Interviewer: How does a nanobody grip a site that mixes exposed aromatic rings, polar strand residues and charges of both signs? That is the problem posed by this DUF2513 domain-containing protein from Lactococcus.

The target sequence is: MKLNEDCVRAVLLDVEEKYKFGDFLNLKDFEEGNSSMFSEEEIEYTIIRLEEAGFIIATIQWINGAPWHISVGSLTWQGHEFLDNVRDTKIWRETKEVASKAGSVSLSMLATIASSVITKSLGLN

The starting nanobody is: QLQLVESGGGLVQAGGSMRLSCAASRNIEDDTIGWHRQAPGKQRELVAKIEDDSTKYADSVKGRFTISRDNTKNTVYLQMNSLKVEDTAVYYCAALSRWGSDIYWGQGTQVTVSS

Designer: The structures and binding effects here are all computed, so they are plausible guesses rather than measurements. At the start, the binder's framework and its recognition loops, CDR1 to CDR3, gather around target I63, W68 and H69, with salt bridges further out. Each variant swaps binder residues and is compared with the baseline, the best design so far.

Interviewer: What about E to S at position 51 with W to L at position 99?

Designer: In CDR2, E51 hydrogen-bonds to target N26 and H69, and in CDR3, W99 rests on target G22 and F24. The pair is predicted to bind worse. No reliable bound arrangement emerges, so contacts cannot explain the loss.

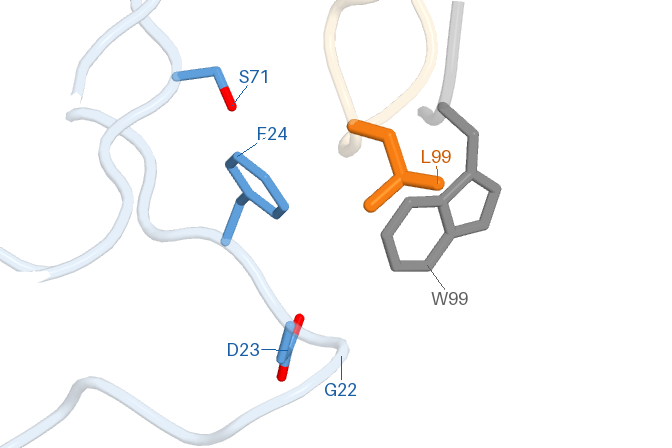
W to L at binder position 99 near target G22, D23, F24 and S71, with the old side chain gray, the new one orange and target residues blue. Each close-up shows one of several predicted models, with close polar atoms joined by dashes; a bond that most other predictions lack is treated as absent in the text.

Interviewer: And D to S at position 52 with A to W at position 94?

Designer: D52 in CDR2 forms a salt bridge with target K28, while A94 in CDR3 touches target W68. These swaps are predicted to impair binding, and the binder's placement becomes uncertain. Lost charge pairing or crowding could be responsible.

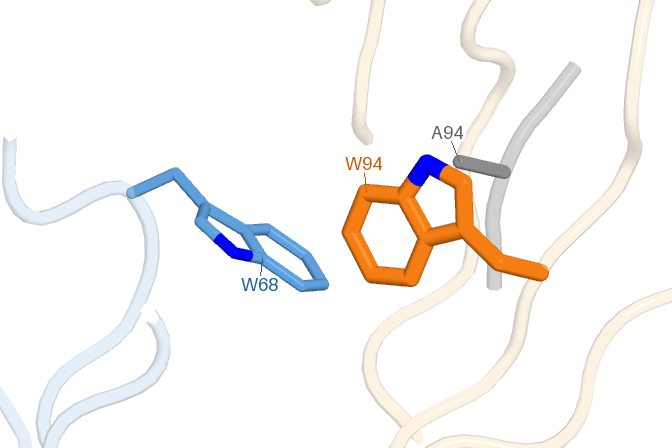
A to W at binder position 94, beside target W68.

Interviewer: What happens with E to L at position 51 and I to F at position 103?

Designer: E51 bonds to target N26 and H69, and I103 in CDR3 lies against target I63 and W68. The modelled interaction gets weaker. There is no trustworthy structure to interpret, and neither swap can be blamed alone. The starting design remains the baseline.

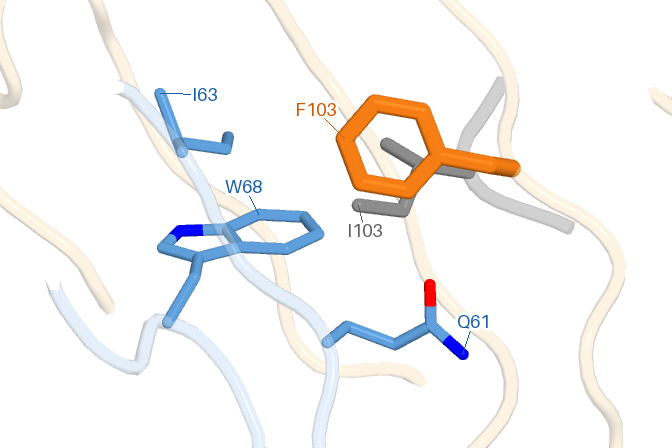
I to F at binder position 103, with target Q61, I63 and W68.

Interviewer: How about L to T at position 96?

Designer: L96 in CDR3 sits against target W68 and H69. This variant is predicted to bind better and becomes the baseline. T96 still touches H69 and hydrogen-bonds to target Q61 and W68, while framework L46 also meets that tryptophan. A small hydroxyl-bearing residue probably suits the polar atoms here, enough to offset binder E51 losing its hydrogen bonds.

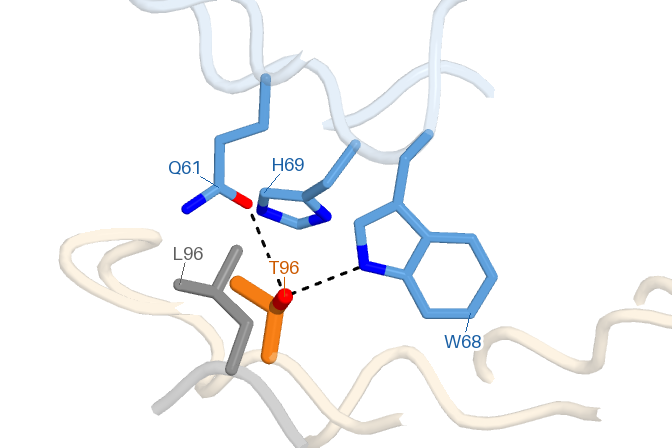
L to T at binder position 96, with target Q61, W68 and H69.

Interviewer: What does R to K at position 98 do?

Designer: R98 in CDR3 forms a salt bridge with target D23. The swap is predicted to be tolerated, with binding about unchanged, and is not carried forward. Lysine keeps the bridge and adds a backbone hydrogen bond to target S71, so either positive side chain apparently serves.

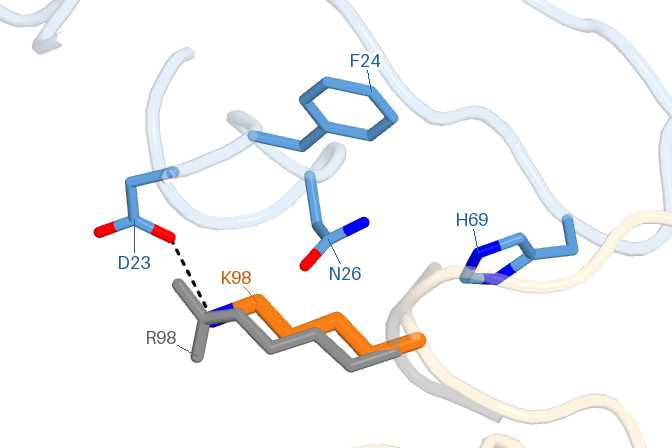
R to K at binder position 98, near target D23, F24, N26 and H69.

Interviewer: And D to K at position 52 together with R to P at position 98?

Designer: D52 touches and pairs with target K28, while R98 pairs with target D23. The modelled interaction gets far stronger, and both swaps join T96 in the baseline.

K52 takes over the bridge to target D23, hydrogen-bonds to the backbone of target F24, and lies along F24 and N26. P98 also meets that phenylalanine, with backbone hydrogen bonds to target H69 and S71. Binder E51 now bonds through its own backbone to target N26 and also to the backbone of target I70. Binder W99 reaches target A58, though T96 loses its bond to target Q61. Proline may stiffen CDR3 while lysine supplies the charge from CDR2, but their shares cannot be separated.

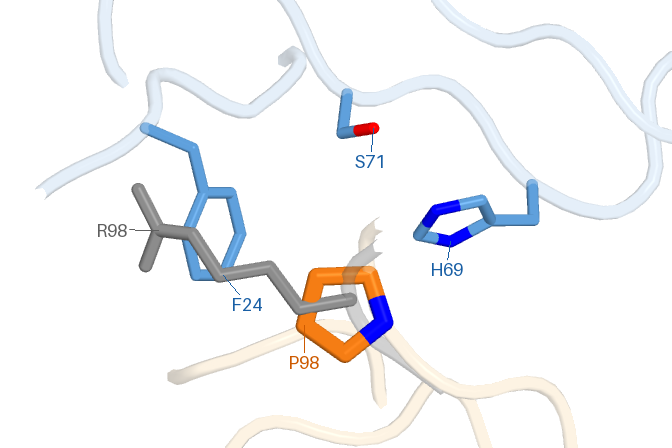
R to P at binder position 98, with the old binder laid onto the new pose beside target F24, H69 and S71.

Interviewer: What about W to N at position 99?

Designer: W99 now spreads across target F24, A58, T59, S71, V72 and G73. The swap is expected to reduce affinity. Of that patch, asparagine reaches only F24, probably because it is too small and polar to cover the rest. The binder also loses the E51 hydrogen bonds and the K52 salt bridge.

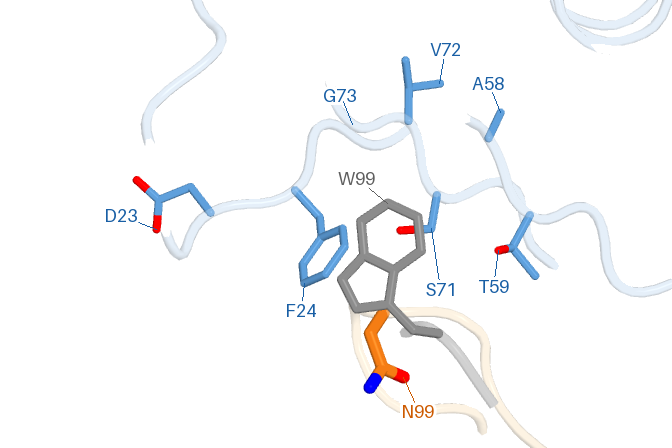
W to N at binder position 99, with target residues including F24, A58, T59 and V72.

Interviewer: How does G to F at position 100 fare?

Designer: G100 in CDR3 makes a backbone hydrogen bond to target Q61. This variant is predicted to bind far worse. Phenylalanine only grazes Q61, and binder E51 and P98 lose hydrogen bonds. The loop may need a backbone shape that glycine adopts most easily.

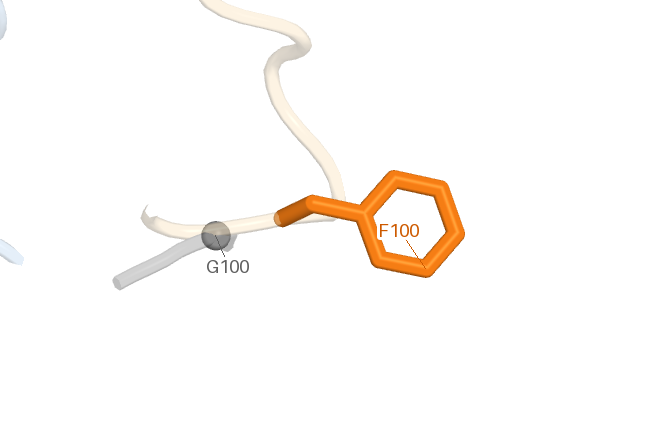
G to F at binder position 100, with no target residue close enough to be drawn.

Interviewer: And I to P at position 103?

Designer: I103 lies against target I63 and W68. The swap is predicted to be highly damaging. Proline keeps contact with I63 but loses W68. It probably covers this hydrophobic patch less well, and may also distort the base of CDR3.

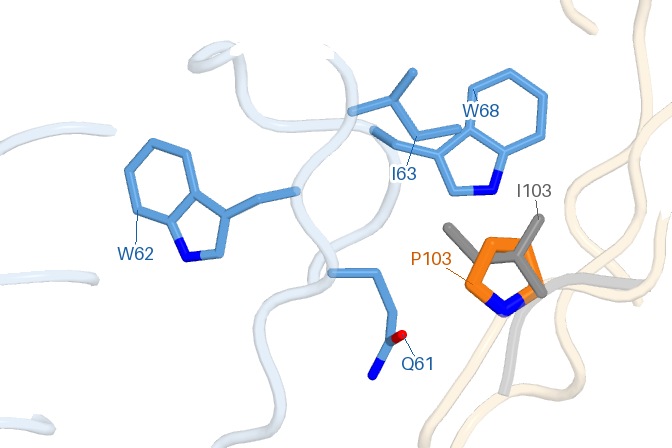
I to P at binder position 103, with target Q61, W62, I63 and W68.

Interviewer: What happens with W to Y at position 99?

Designer: W99 spans target F24 and the strand surface around A58 and V72. The modelled interaction gets much weaker. Tyrosine touches target D23 and F24 but leaves the strands, and the binder's E51 bonds and K52 salt bridge disappear. Aromatic character alone seems insufficient without tryptophan's broad double ring.

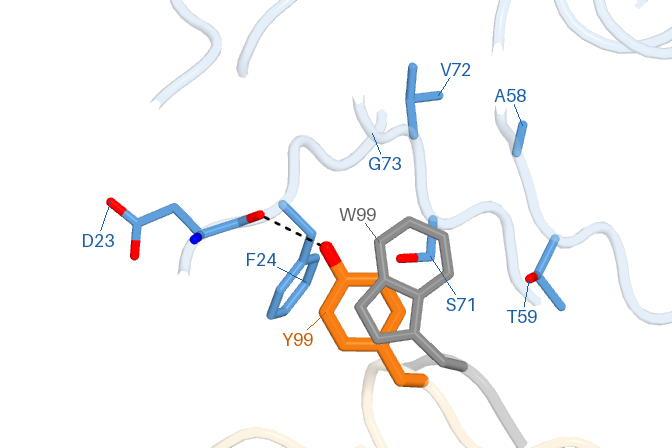
W to Y at binder position 99, with target residues including D23, F24, A58 and V72.

Interviewer: How about G to N at position 100?

Designer: G100 bonds through its backbone to target Q61. Asparagine is predicted to impair binding greatly. It loses that bond and scarcely meets Q61, while binder E51 and K52 shed contacts. Since polar and hydrophobic replacements both suffer, backbone geometry looks more important than side-chain chemistry.

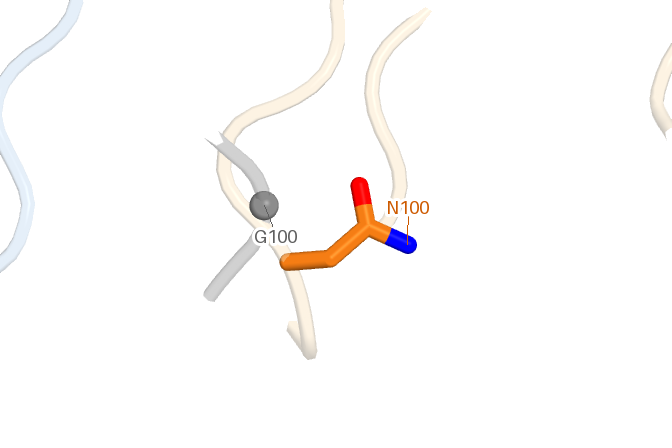
G to N at binder position 100, with no target residue near enough to show.

Interviewer: And W to V at position 99?

Designer: W99 covers target F24 and the neighboring strands. The variant is predicted to bind worse. Valine keeps only the F24 contact, and the binder again loses its E51 bonds and K52 salt bridge. Valine is hydrophobic but presumably lacks the reach.

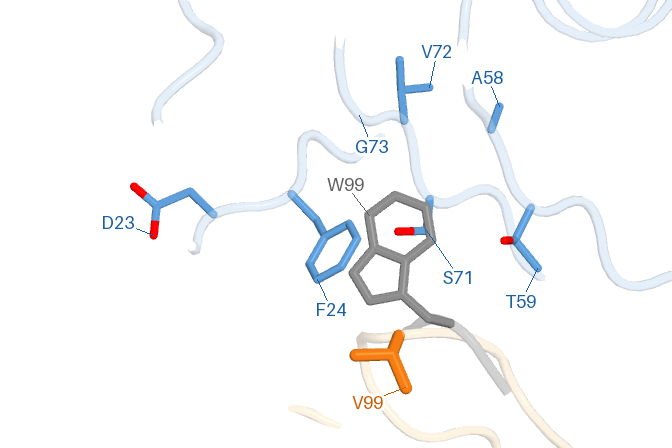
W to V at binder position 99, with target residues including F24, T59, S71 and G73.

Interviewer: What about A to L at position 94 with I to R at position 103?

Designer: Both original residues touch target W68, and I103 also meets target I63. The pair is expected to reduce affinity sharply. No dependable pose results. Extra bulk and a charge may both sit poorly on this hydrophobic patch, but neither effect is isolated.

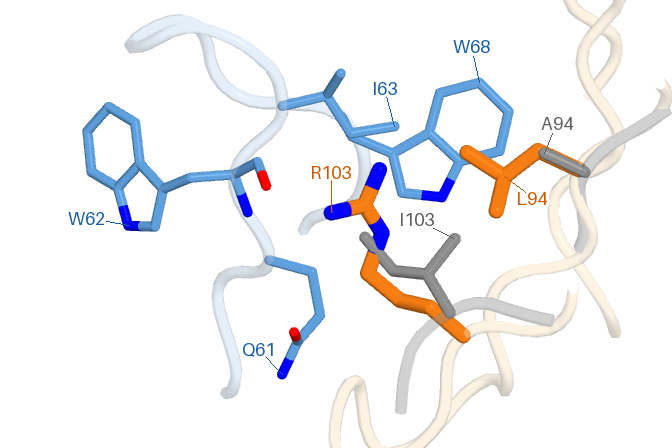
A to L at binder position 94 and I to R at position 103, with the variant laid onto the earlier pose near target Q61, W62, I63 and W68.

Interviewer: What does P to N at position 98 do?

Designer: P98 rests on target F24, and its backbone bonds to target H69 and S71. This variant is predicted to bind much worse. Asparagine still touches F24, but those bonds vanish, as do the binder's E51 bonds and K52 salt bridge. That suggests proline's constrained ring holds the backbone in register in this baseline.

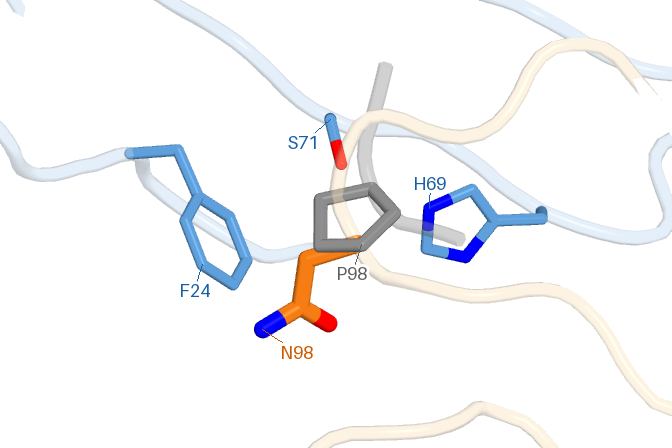
P to N at binder position 98, with target F24, H69 and S71.

Interviewer: And G to S at position 100?

Designer: G100 has its backbone bond to target Q61. The modelled interaction gets weaker, though less so than with phenylalanine or asparagine. Serine preserves that bond, yet binder E51 loses its hydrogen bonds and K52 leaves target N26. Even a small side chain may shift how the binder sits.

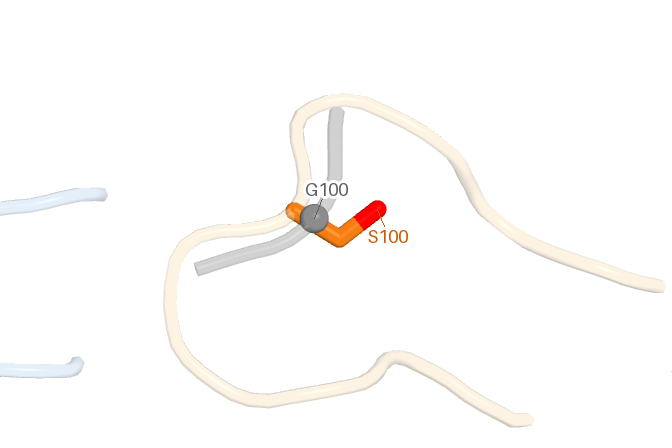
G to S at binder position 100, with no target residue within drawing range.

Interviewer: How does T to S at position 32 fare?

Designer: T32 in CDR1 touches target W68 and H69 and hydrogen-bonds to the latter. The swap is predicted to be damaging. Serine stays against H69 without the hydrogen bond or the W68 contact, and binder E51 and T96 lose bonds too. Threonine's methyl group probably both fills space and orients the hydroxyl.

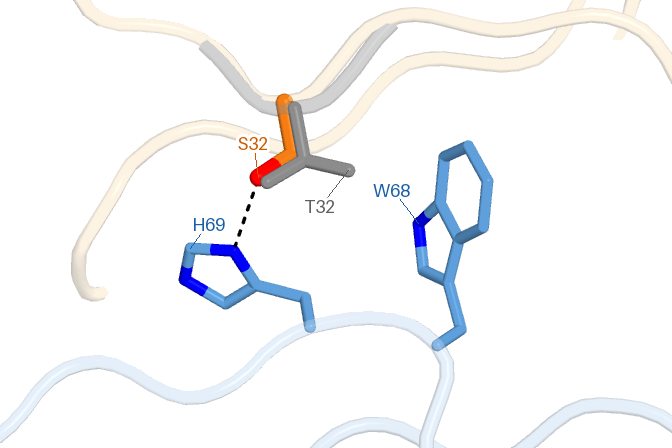
T to S at binder position 32, beside target W68 and H69.

Interviewer: What about S to R at position 54?

Designer: S54 in CDR2 touches target K28. The swap is expected to enhance affinity and enters the baseline. Arginine lies along target L27 and K28 and forms salt bridges with target E31 and E40, while binder K56 settles against E40. Its length likely brings a positive charge to helical glutamates beyond serine's reach.

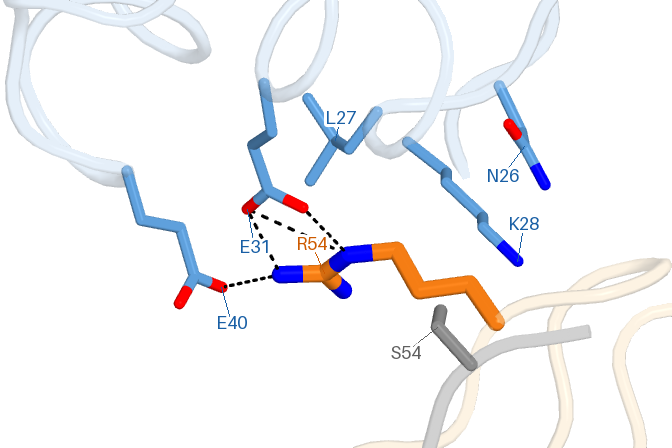
S to R at binder position 54, with target N26, L27, K28, E31 and E40.

Interviewer: And W to H at position 99?

Designer: W99 still covers target F24, A58, T59 and S71 through G73. The histidine variant is predicted to bind far worse. Only the F24 contact survives at this position. Binder D30 also leaves target F24, and binder K52 loses its salt bridge. Like the other smaller residues, histidine seems unable to span the patch.

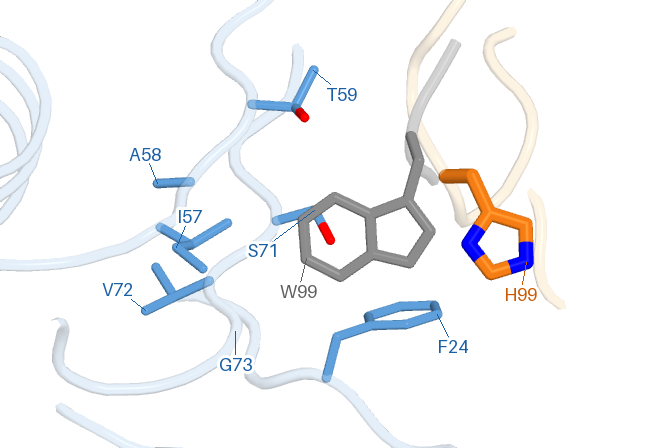
W to H at binder position 99, with target residues including F24, I57, A58 and V72.

Interviewer: Which design comes out best overall?

Designer: The one carrying D to K at position 52, S to R at position 54, L to T at position 96 and R to P at position 98. It is predicted to bind far better than the start, with a confidently modelled interface.

Its sequence is: QLQLVESGGGLVQAGGSMRLSCAASRNIEDDTIGWHRQAPGKQRELVAKIEKDRTKYADSVKGRFTISRDNTKNTVYLQMNSLKVEDTAVYYCAATSPWGSDIYWGQGTQVTVSS

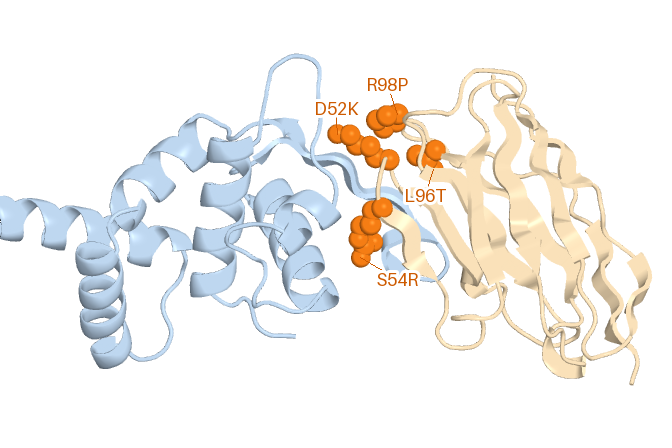
The whole final complex, with the target pale blue, the binder pale orange and side chains that differ from the start as orange spheres.

Interviewer: So what does this target want from a binder?

Designer: In CDR3, the predictions favor proline at 98 for backbone bonding, tryptophan at 99 to span target F24 and the strands, and glycine at 100. Around target I63, W68 and H69, they favor threonines at binder positions 32 and 96 and isoleucine at 103, alongside the small A94 and framework H36, L46 and W105. In CDR2, they favor long positive side chains: arginine at 54 for target E31 and E40, and lysine at 52 for target D23, though that lysine is only seen to help together with P98.

They argue against shrinking binder W99, adding a side chain at 100, or giving up contact with target W68. Many of the designs predicted to be weaker also lose CDR2 bonds after a swap in another loop, so each swap is best judged across the whole interface.